# Interface mutations in an antibody Fv against a *Coccidioides* inhibitor I9 domain

The target was the inhibitor I9 domain of the subtilisin-like protease CPC735_012930 from *Coccidioides posadasii*: SYIVVMKDGTSSSDLKSHMNWAANVHHGNLAKQGPSRSIGFQFSFDIGGWRGYSGKFDNDTLNAIVNNAHVKYVEPDRM

The starting binder was an antibody Fv: VH: QVQLVQSGAEVKKPGASVKVSCKAFGYIPRILIIHWVRQAPGQGLEWVGWIGLQKGKTNYAQKFQGRVTMTRDTSISTAYMELSRLRSDDTAVYYCARLSIALKSFNIWGQGTMVTVSS VL: DIQMTQSPSSVSASVGDRVTIACRASESIGNNLNWYQQRPGKAPQLLIYAASDLQSGVPSRFSGSGSGTDFTLTINSLQPEDFATYYCQQDDFQIATFGGGTKLEIK

The two are predicted to dock like this:
Amino acid sequence: SYIVVMKDGTSSSDLKSHMNWAANVHHGNLAKQGPSRSIGFQFSFDIGGWRGYSGKFDNDTLNAIVNNAHVKYVEPDRM
Amino acid sequence: QVQLVQSGAEVKKPGASVKVSCKAFGYIPRILIIHWVRQAPGQGLEWVGWIGLQKGKTNYAQKFQGRVTMTRDTSISTAYMELSRLRSDDTAVYYCARLSIALKSFNIWGQGTMVTVSS
Amino acid sequence: DIQMTQSPSSVSASVGDRVTIACRASESIGNNLNWYQQRPGKAPQLLIYAASDLQSGVPSRFSGSGSGTDFTLTINSLQPEDFATYYCQQDDFQIATFGGGTKLEIK
């Protein structure tokens, strides 16, 4: 899984708009890749002063998310 | 791998304070949320609170509000829990645990710190 | 606050037995329920998250089920190393709540 962390000051509505955009990118990339599948979103979070979401995405979708202007950073949730 | 290493055992008198440390080693995520959980001898697990290391935001269980203070030092990836006005029923093993946001669970635990409060 | 109630508080079983442990939440928590194993003298370890998902390295004889308010942990073919105390727990990103624990004694 990956954690997508939004830039400081992102509202809940901005987060929803971003997640809709990311979902459209994800579905578009699945269509191009054929039967290979990522699960997509797991959930959004607001904890410790951070807002964002968790998900499982293919590399093309992750690259789009990392480069999105509203995203502060993306990292794997490792042990 | 992320590992959590806690400070050593403490023996305190009633009325004193104790400060336990929890240092993170290995791959340290930018969002590091450390929970503190204690366990009195022969008893179950009791949540004390959490601290987010990067922004220092905290949330304490109501039972400990006013007696517990959690702090951190981001330069050494260390969380601290200080419990004041100790009494004998604060005798417990104090654990730190890392919250995995993806799993919504405590996937990594420190080894525990025994705090004994006796007169 | 959400309260977590475990039953039984203790259970004795033989190696090879099937053991089931129950956990009930005071209100619906969806699938946000975790199970931890704590062996004597050791820190707790995550067994199951999201009610039914096994943590990496956990033997397949462990399984979890349930949603909403009623959850179970099942150990199939009990092994000697399964002697431990088991805790259910929920975390809503603000407050964590543990059940009272279930001590599993192996005959």
């Amino acid at each position: 899984s990956y954690i997508v962390v939004m830039k400081d000051g992102t509202s809940s509505s901005d987060l929803k708009s971003h997640m809709n955009w990311a979902a459209n990118v994800h579905h578009g990339n699945l269509a191009k890749q054929g039967p290979s599948r990522s699960i997509g979103f797991q959930f959004s979070f607001d904890i410790g002063g951070w807002r964002g979401y968790s998900g499982k995405f293919d590399n093309d979708t992750l690259n789009a998310i990392v480069n999105n202007a509203h995203v502060k950073y993306v990292e794997p949730d490792r042990m | 791998q992320v590992q959590l290493v806690q400070s050593g055992a403490e023996v305190k008198k009633p009325g004193a304070s104790v400060k336990v440390s929890c240092k993170a080693f290995g791959y340290i995520p930018r969002i590091l949320i450390i929970h503190w959980v204690r366990q009195a001898p022969g008893q179950g697990l009791e949540w004390v609170g959490w601290i987010g290391l990067q922004k220092g935001k905290t949330n304490y269980a109501q039972k400990f509000q006013g007696r517990v203070t959690m702090t951190r030092d981001t330069s050494i990836s260390t969380a601290y829990m200080e419990l004041s006005r100790l009494r004998s029923d604060d005798t417990a093993v104090y654990y730190c645990a890392r919250l995995s946001i993806a799993l919504k669970s405590f996937n990594i635990w420190g080894q525990g710190t025994m705090v004994t409060v006796s007169s | 606050d959400i309260q977590m109630t475990q039953s039984p508080s203790s259970v004795s079983a033989s190696v090879g037995d099937r053991v089931t442990i129950a956990c009930r939440a005071s209100e619906s928590i969806g699938n946000n329920l975790n199970w931890y194993q704590q062996r004597p003298g050791k820190a707790p370890q995550l067994l199951i998250y999201a009610a039914s998902d096994l943590q990496s390295g956990v033997p397949s004889r462990f399984s979890g089920s349930g949603s909403g308010t009623d959850f179970t942990l099942t150990i199939n073919s009990l092994q000697p190393e399964d002697f431990a105390t088991y805790y259910c727990q929920q975390d809503d990103f603000q407050i964590a709540t543990f059940g009272g624990g279930t001590k599993l004694e192996i005959k």

The site combined a hydrophobic patch on the target's strands (Ile3, Val5, Phe43, Phe45, Ile47, Trp50 and Tyr73) with a charged stretch containing Glu75, Asp77 and Arg78. Binder residues are marked heavy or light throughout, and numbering runs sequentially along each chain instead of following an antibody scheme.

Each mutant was made from, and compared with, the best design so far, termed the working design. All structures and binding effects came from computation, not measurement.

## 1. Light Phe93Leu

Light Phe93, in CDR-L3, lay against target Phe43, Phe45 and Ile47. After Phe93Leu, the binder was predicted to gain affinity, and it became the working design. Leucine kept both phenylalanine contacts but lost the isoleucine, while heavy Ile101 gained a backbone hydrogen bond to target Asp77. The smaller side chain may have let this particular interface settle differently.

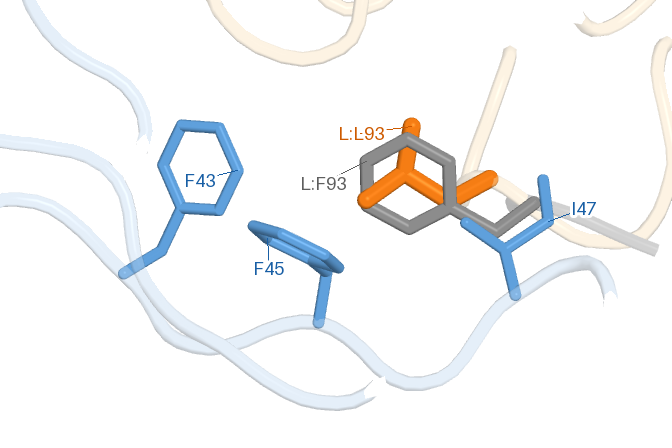
Light Phe93Leu, with the old side chain in gray, the new in orange, and target Phe43, Phe45 and Ile47 in blue. Here and below, any dashes link polar atoms that lie close in one sampled model; some don't hold up in repeat predictions, and the text doesn't count them.

## 2. Light Gln55Glu

Light Gln55, in CDR-L2, had no lasting contact with the target. In the model, Gln55Glu slightly favored complex formation, and it was carried forward. The glutamate formed a salt bridge with target Arg78, which heavy Leu103 now also touched. Adding a complementary charge with little change in size probably explained the gain.

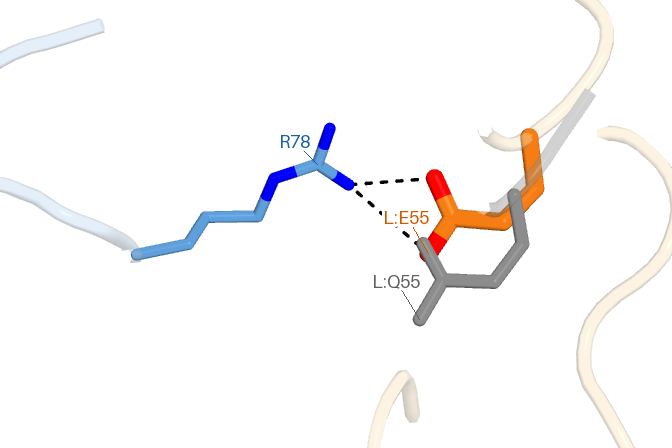
Light Gln55Glu beside target Arg78.

## 3. Heavy Tyr27Ile

Heavy Tyr27, in CDR-H1, rested on target Met79. The Tyr27Ile mutant was predicted to associate less readily than the working design and was set aside. Isoleucine found no stable partner, suggesting that it lacked the reach of the aromatic ring.

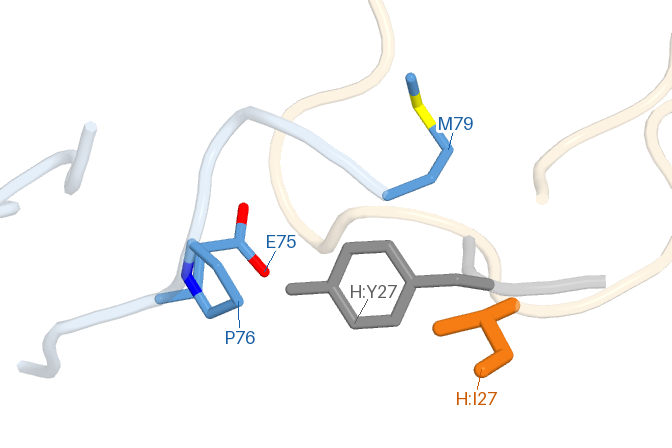
Heavy Tyr27Ile with target Glu75, Pro76 and Met79.

## 4. Heavy Ser100Arg + light Gln94Val

Heavy Ser100, in CDR-H3, hydrogen-bonded to target Asp77, and light Gln94, in CDR-L3, to the backbone of target Asp46. With both replaced, predicted binding was impaired. Arginine formed a salt bridge with target Asp77, but valine made no persistent contact, and heavy Arg30 and Ile31 lost their backbone bonds to target Glu75. These losses may have outweighed the new charge pair, although neither mutation could be blamed alone.

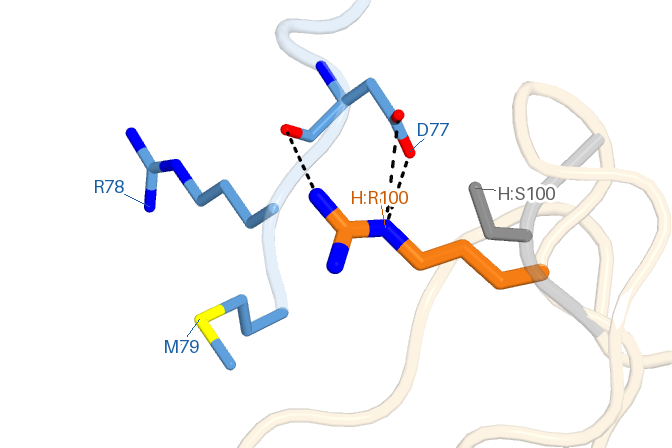
Heavy Ser100Arg with target Asp77, Arg78 and Met79.

## 5. Heavy Ala102Tyr

Heavy Ala102, in CDR-H3, sat against target Asp77 and made a backbone hydrogen bond to it. After Ala102Tyr, the binder was expected to lose affinity. Tyrosine reached target Ser1, Gln42 and Ser54, but the backbone bond disappeared, as did those from CDR-H1 to target Glu75. The bulky ring probably displaced the loops.

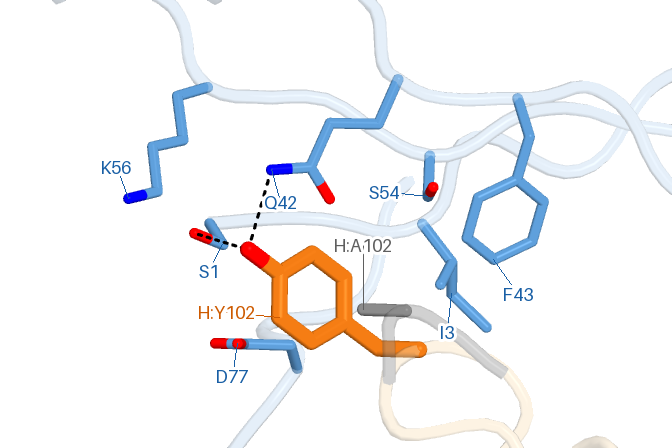
Heavy Ala102Tyr with target Ser1, Gln42, Ser54 and Asp77.

## 6. Heavy Lys104Arg

Heavy Lys104, in CDR-H3, lay against target Phe43. Lys104Arg was predicted to leave complex formation essentially unaffected and was not retained. Arginine made the same contact, so either long side chain apparently served, although heavy Ile31 and Ala102 lost backbone bonds to the target.

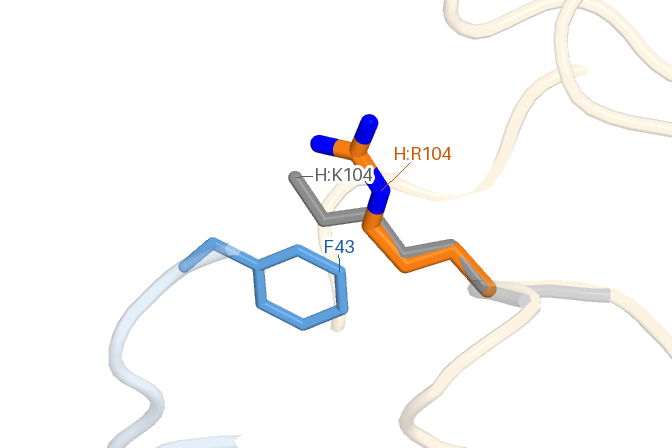
Heavy Lys104Arg beside target Phe43.

## 7. Heavy Ala102Met + light Gln94Tyr

Heavy Ala102 contacted target Asp77, while light Gln94 bonded to the backbone of target Asp46. The double mutant was modelled as associating less readily than the working design. Both new residues preserved those interactions, with methionine also reaching target Ser1 and Tyr2, and tyrosine target Ile47. However, CDR-H1 lost its backbone bonds to target Glu75 and the contact of heavy Tyr27 with target Met79. Added bulk at either position may have shifted the binder.

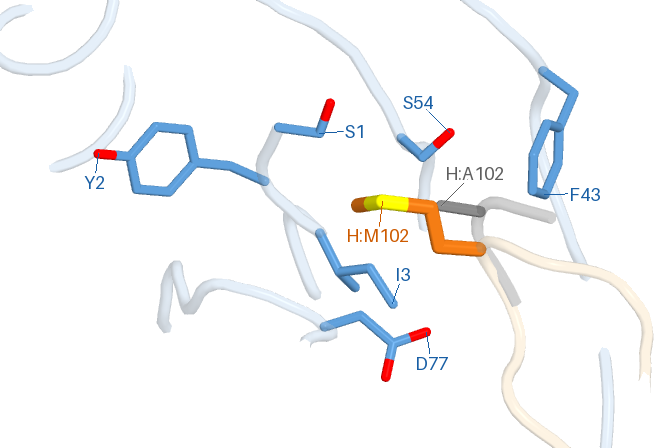
Heavy Ala102Met with target Ser1, Tyr2 and Asp77.

## 8. Heavy Arg30Met

Heavy Arg30, in CDR-H1, touched target Tyr73 and Glu75, with a backbone bond to the latter. Computed binding was slightly impaired by Arg30Met. Methionine kept that bond and lay against target Trp50 and Tyr73. The small cost may have arisen elsewhere, since heavy Arg98 lost its salt bridge and hydrogen bond to target Asp77.

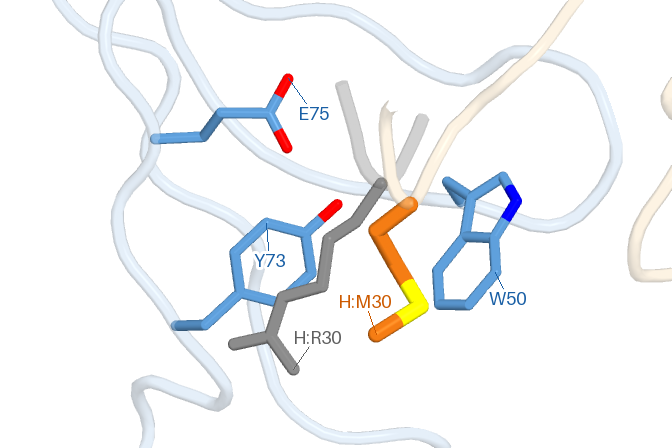
Heavy Arg30Met with target Trp50, Tyr73 and Glu75.

## 9. Heavy Tyr27Leu

Heavy Tyr27 contacted target Met79 in the working design. After Tyr27Leu, a loss in affinity was predicted. Leucine made no sustained contact and the backbone bonds to target Glu75 were lost, although neighbouring heavy Ile28 gained contacts. As with isoleucine, an aliphatic side chain seemed a poor substitute for the ring.

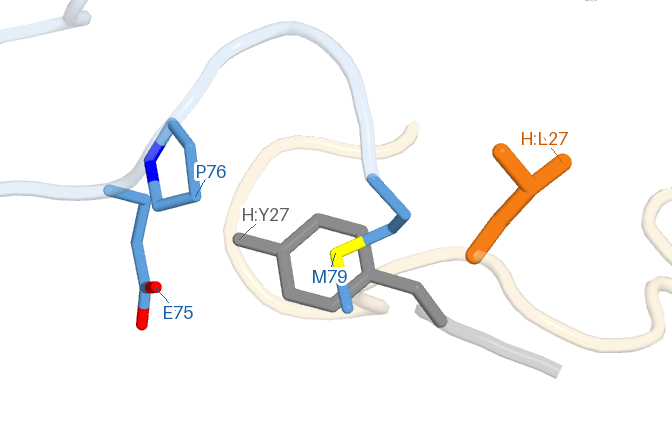
Heavy Tyr27Leu with target Glu75, Pro76 and Met79.

## 10. Heavy Ile31Leu + heavy Asn107Asp

Heavy Ile31, in CDR-H1, nestled among target Val5, Phe45 and Trp50, while heavy Asn107, in CDR-H3, only grazed target Arg78. Together the mutations were predicted to favor complex formation, and both entered the working design. Leucine kept the aromatic contacts and the backbone bond to target Glu75 but lost target Val5. Aspartate joined light Glu55 in bridging to target Arg78. That charge pair was a plausible source of the gain, though this mutant alone could not establish it.

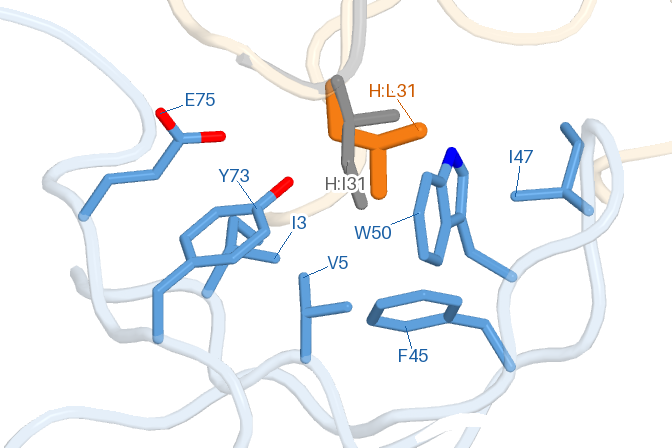
Heavy Ile31Leu with target Val5, Phe45, Trp50 and Glu75.

## 11. Heavy Leu31Ile + heavy Lys104Arg

Heavy Leu31 touched target Phe45 and Trp50, and heavy Lys104 touched target Phe43. The double mutant was expected to associate less readily than the working design. Both positions kept their partners, and isoleucine regained target Val5. The cost may have been indirect, as heavy Lys55 lost its salt bridge with target Asp8 and heavy Ala102 its backbone bond to target Asp77.

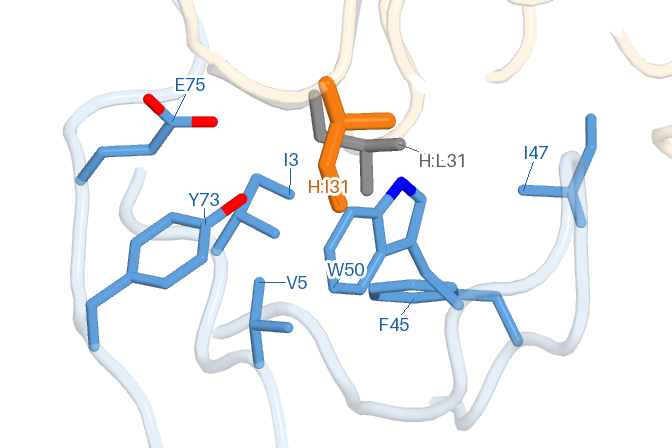
Heavy Leu31Ile with target Val5, Phe45, Trp50 and Glu75.

## 12. Heavy Leu31Ile

Heavy Leu31, lying against target Phe45 and Trp50, was returned to isoleucine on its own. Predicted binding was about unchanged, and leucine stayed. Isoleucine again reached target Val5, without evident benefit. The equivalence of the two isomers pointed to heavy Asn107Asp as the main source of the gain in mutant 10.

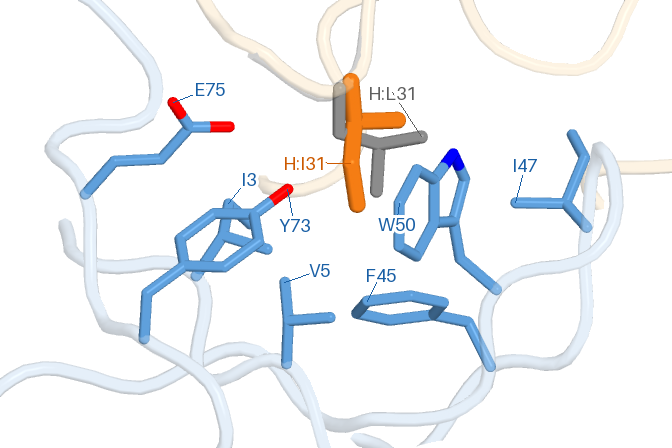
Heavy Leu31Ile among target Ile3, Val5, Phe45 and Trp50.

## 13. Heavy Lys104Arg

Heavy Lys104, still against target Phe43, was likewise mutated alone. After Lys104Arg, computed affinity was roughly level with the working design, which kept lysine. Arginine held the same contact, while heavy Ala102 lost its backbone bond to target Asp77. The two mutations of mutant 11 thus appeared tolerable separately but costly together.

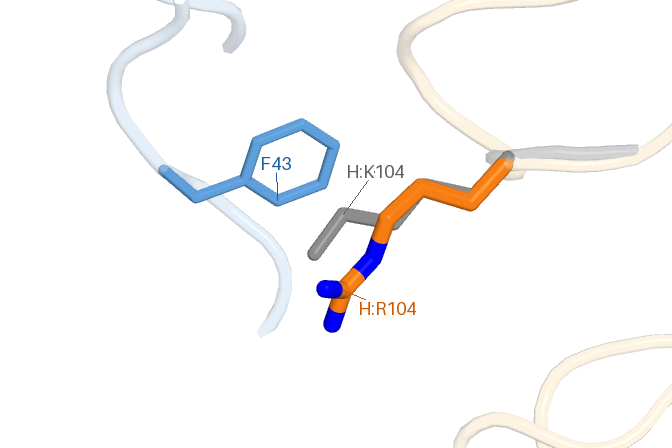
Heavy Lys104Arg with target Phe43.

## 14. Heavy Ile33Phe + heavy Lys57Thr

Heavy Ile33, in CDR-H1, met target Ile47, and heavy Lys57, in CDR-H2, lay over target Gly48 and Gly49. The pair was predicted to leave complex formation largely unaffected and was not adopted. Phenylalanine preserved the hydrophobic contact, and threonine hydrogen-bonded to the backbone of target Gly48, but heavy Arg98 lost its salt bridge with target Asp77. Gains and losses may have cancelled.

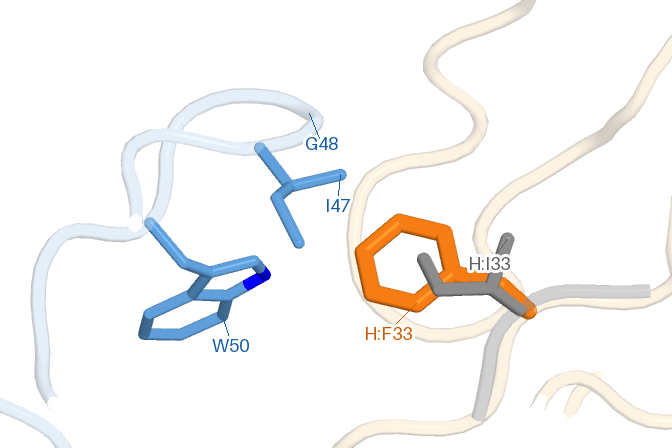
Heavy Ile33Phe with target Ile47, Gly48 and Trp50.

## 15. Heavy Arg30Ile

Heavy Arg30 leaned on target Tyr73 and made a backbone bond to target Glu75. The Arg30Ile mutant was modelled as associating about as readily as the working design, which kept arginine. Isoleucine reproduced both interactions, suggesting that positive charge mattered little here.

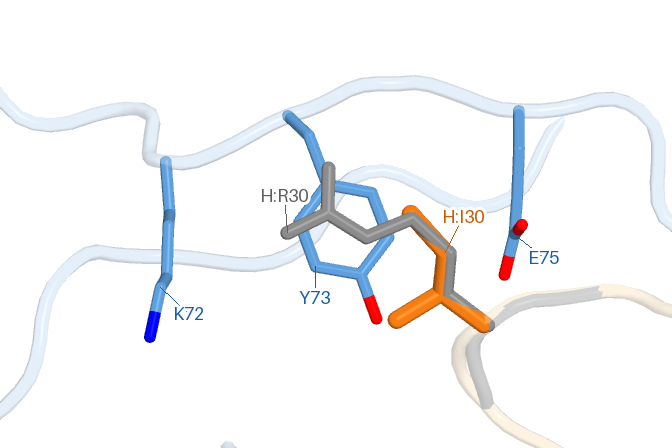
Heavy Arg30Ile with target Lys72, Tyr73 and Glu75.

## 16. Heavy Tyr27Thr + heavy Ile33Leu

Heavy Tyr27 now covered target Pro76, Arg78 and Met79 and hydrogen-bonded to the proline's backbone, while heavy Ile33 touched target Ile47. Predicted binding was impaired in the double mutant. Leucine retained its position's contact, but threonine only brushed target Met79, and light Gln94 lost its bond to target Asp46. Removal of the ring was the likelier cause, given mutants 3 and 9, although heavy Ile33Leu was not tested alone.

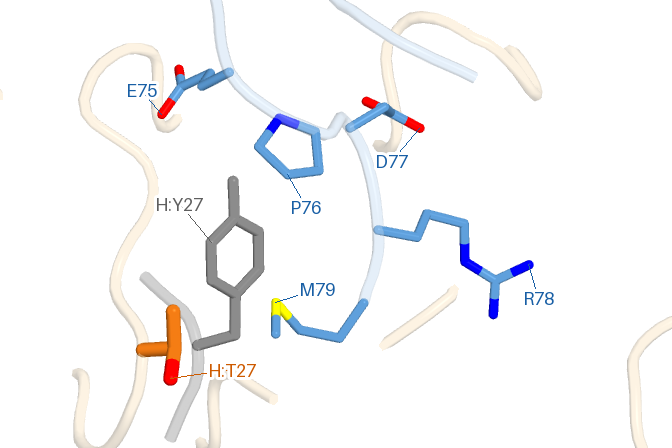
Heavy Tyr27Thr with target Pro76, Arg78 and Met79.

## 17. Light Leu93Phe

Light Leu93 by this stage touched only target Phe43. In the model, restoring phenylalanine had little effect on complex formation, and leucine remained. The ring regained target Phe45 and Ile47, while heavy Ile101 lost target Phe43. The advantage of leucine in mutant 1 therefore seemed to depend on the surrounding sequence, for reasons the contacts did not reveal.

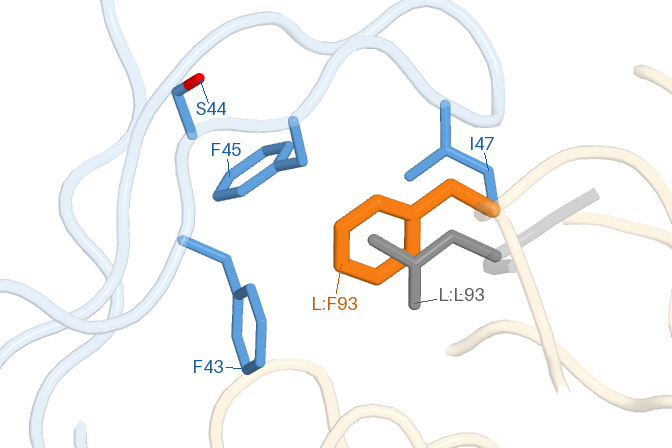
Light Leu93Phe with target Phe43, Phe45 and Ile47.

## 18. Heavy Ile33Asn

Heavy Ile33 made a hydrophobic contact with target Ile47. After Ile33Asn, the binder was predicted to lose affinity. Asparagine scarcely reached that residue, and heavy Lys55 and Ala102 lost their respective bonds to target Asp8 and Asp77. A polar amide was probably ill suited to this nonpolar surface.

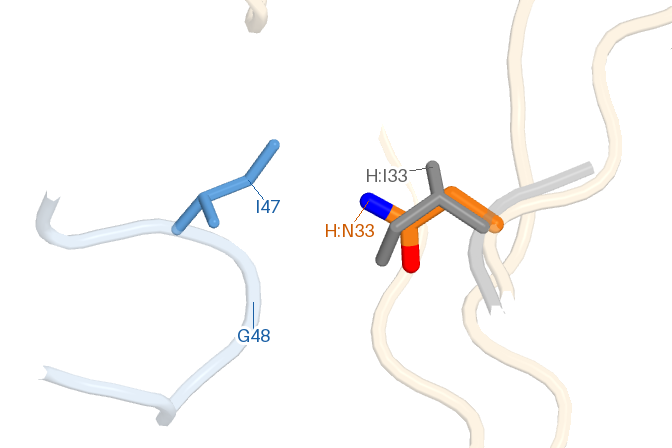
Heavy Ile33Asn with target Ile47 and Gly48.

## The final design and the preferences of the site

The best design was mutant 10, which carried light Phe93Leu + light Gln55Glu + heavy Ile31Leu + heavy Asn107Asp and was predicted to bind far better than the starting Fv, with a confidently modelled interface.

Its sequence was: VH: QVQLVQSGAEVKKPGASVKVSCKAFGYIPRLLIIHWVRQAPGQGLEWVGWIGLQKGKTNYAQKFQGRVTMTRDTSISTAYMELSRLRSDDTAVYYCARLSIALKSFDIWGQGTMVTVSS VL: DIQMTQSPSSVSASVGDRVTIACRASESIGNNLNWYQQRPGKAPQLLIYAASDLESGVPSRFSGSGSGTDFTLTINSLQPEDFATYYCQQDDLQIATFGGGTKLEIK

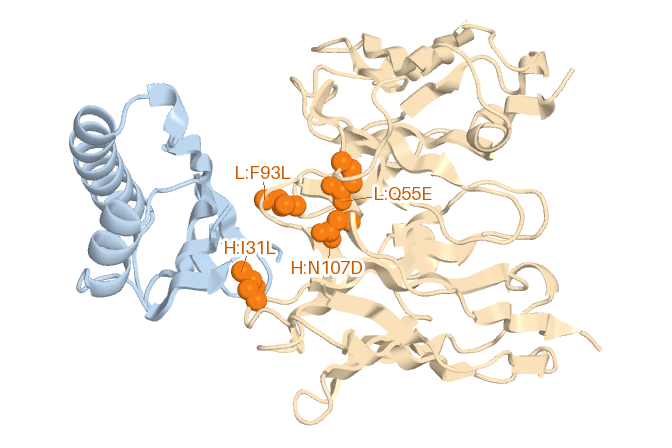
The final complex, with the target in pale blue, the binder in pale orange, and side chains that differ from the start as orange spheres.

The predictions favored acidic side chains at light 55 and heavy 107, both paired with target Arg78. Beside them, target Asp77 was held by heavy Arg98 and Ser100 and by backbone bonds from heavy Ile101 and Ala102, with a small residue preferred at heavy 102. Tyrosine was favored at heavy 27, where it spanned target Pro76, Arg78 and Met79.

Over the hydrophobic strands, covered by heavy 31, 33, 50 and 101 and light 93, the predictions accepted some variety among nonpolar side chains: leucine or isoleucine at heavy 31 and, in the final background, leucine or phenylalanine at light 93. Heavy 30 tolerated isoleucine, and heavy 104 tolerated arginine as a lone mutation. Heavy Lys55 and light Gln94 supplied polar links to target Asp8 and Asp46.

The predictions disfavored smaller, nonaromatic residues at heavy 27, bulk at heavy 102 and polar asparagine at heavy 33. Larger side chains that added contacts at the expense of backbone hydrogen bonds to target Glu75 or Asp77 brought no predicted benefit.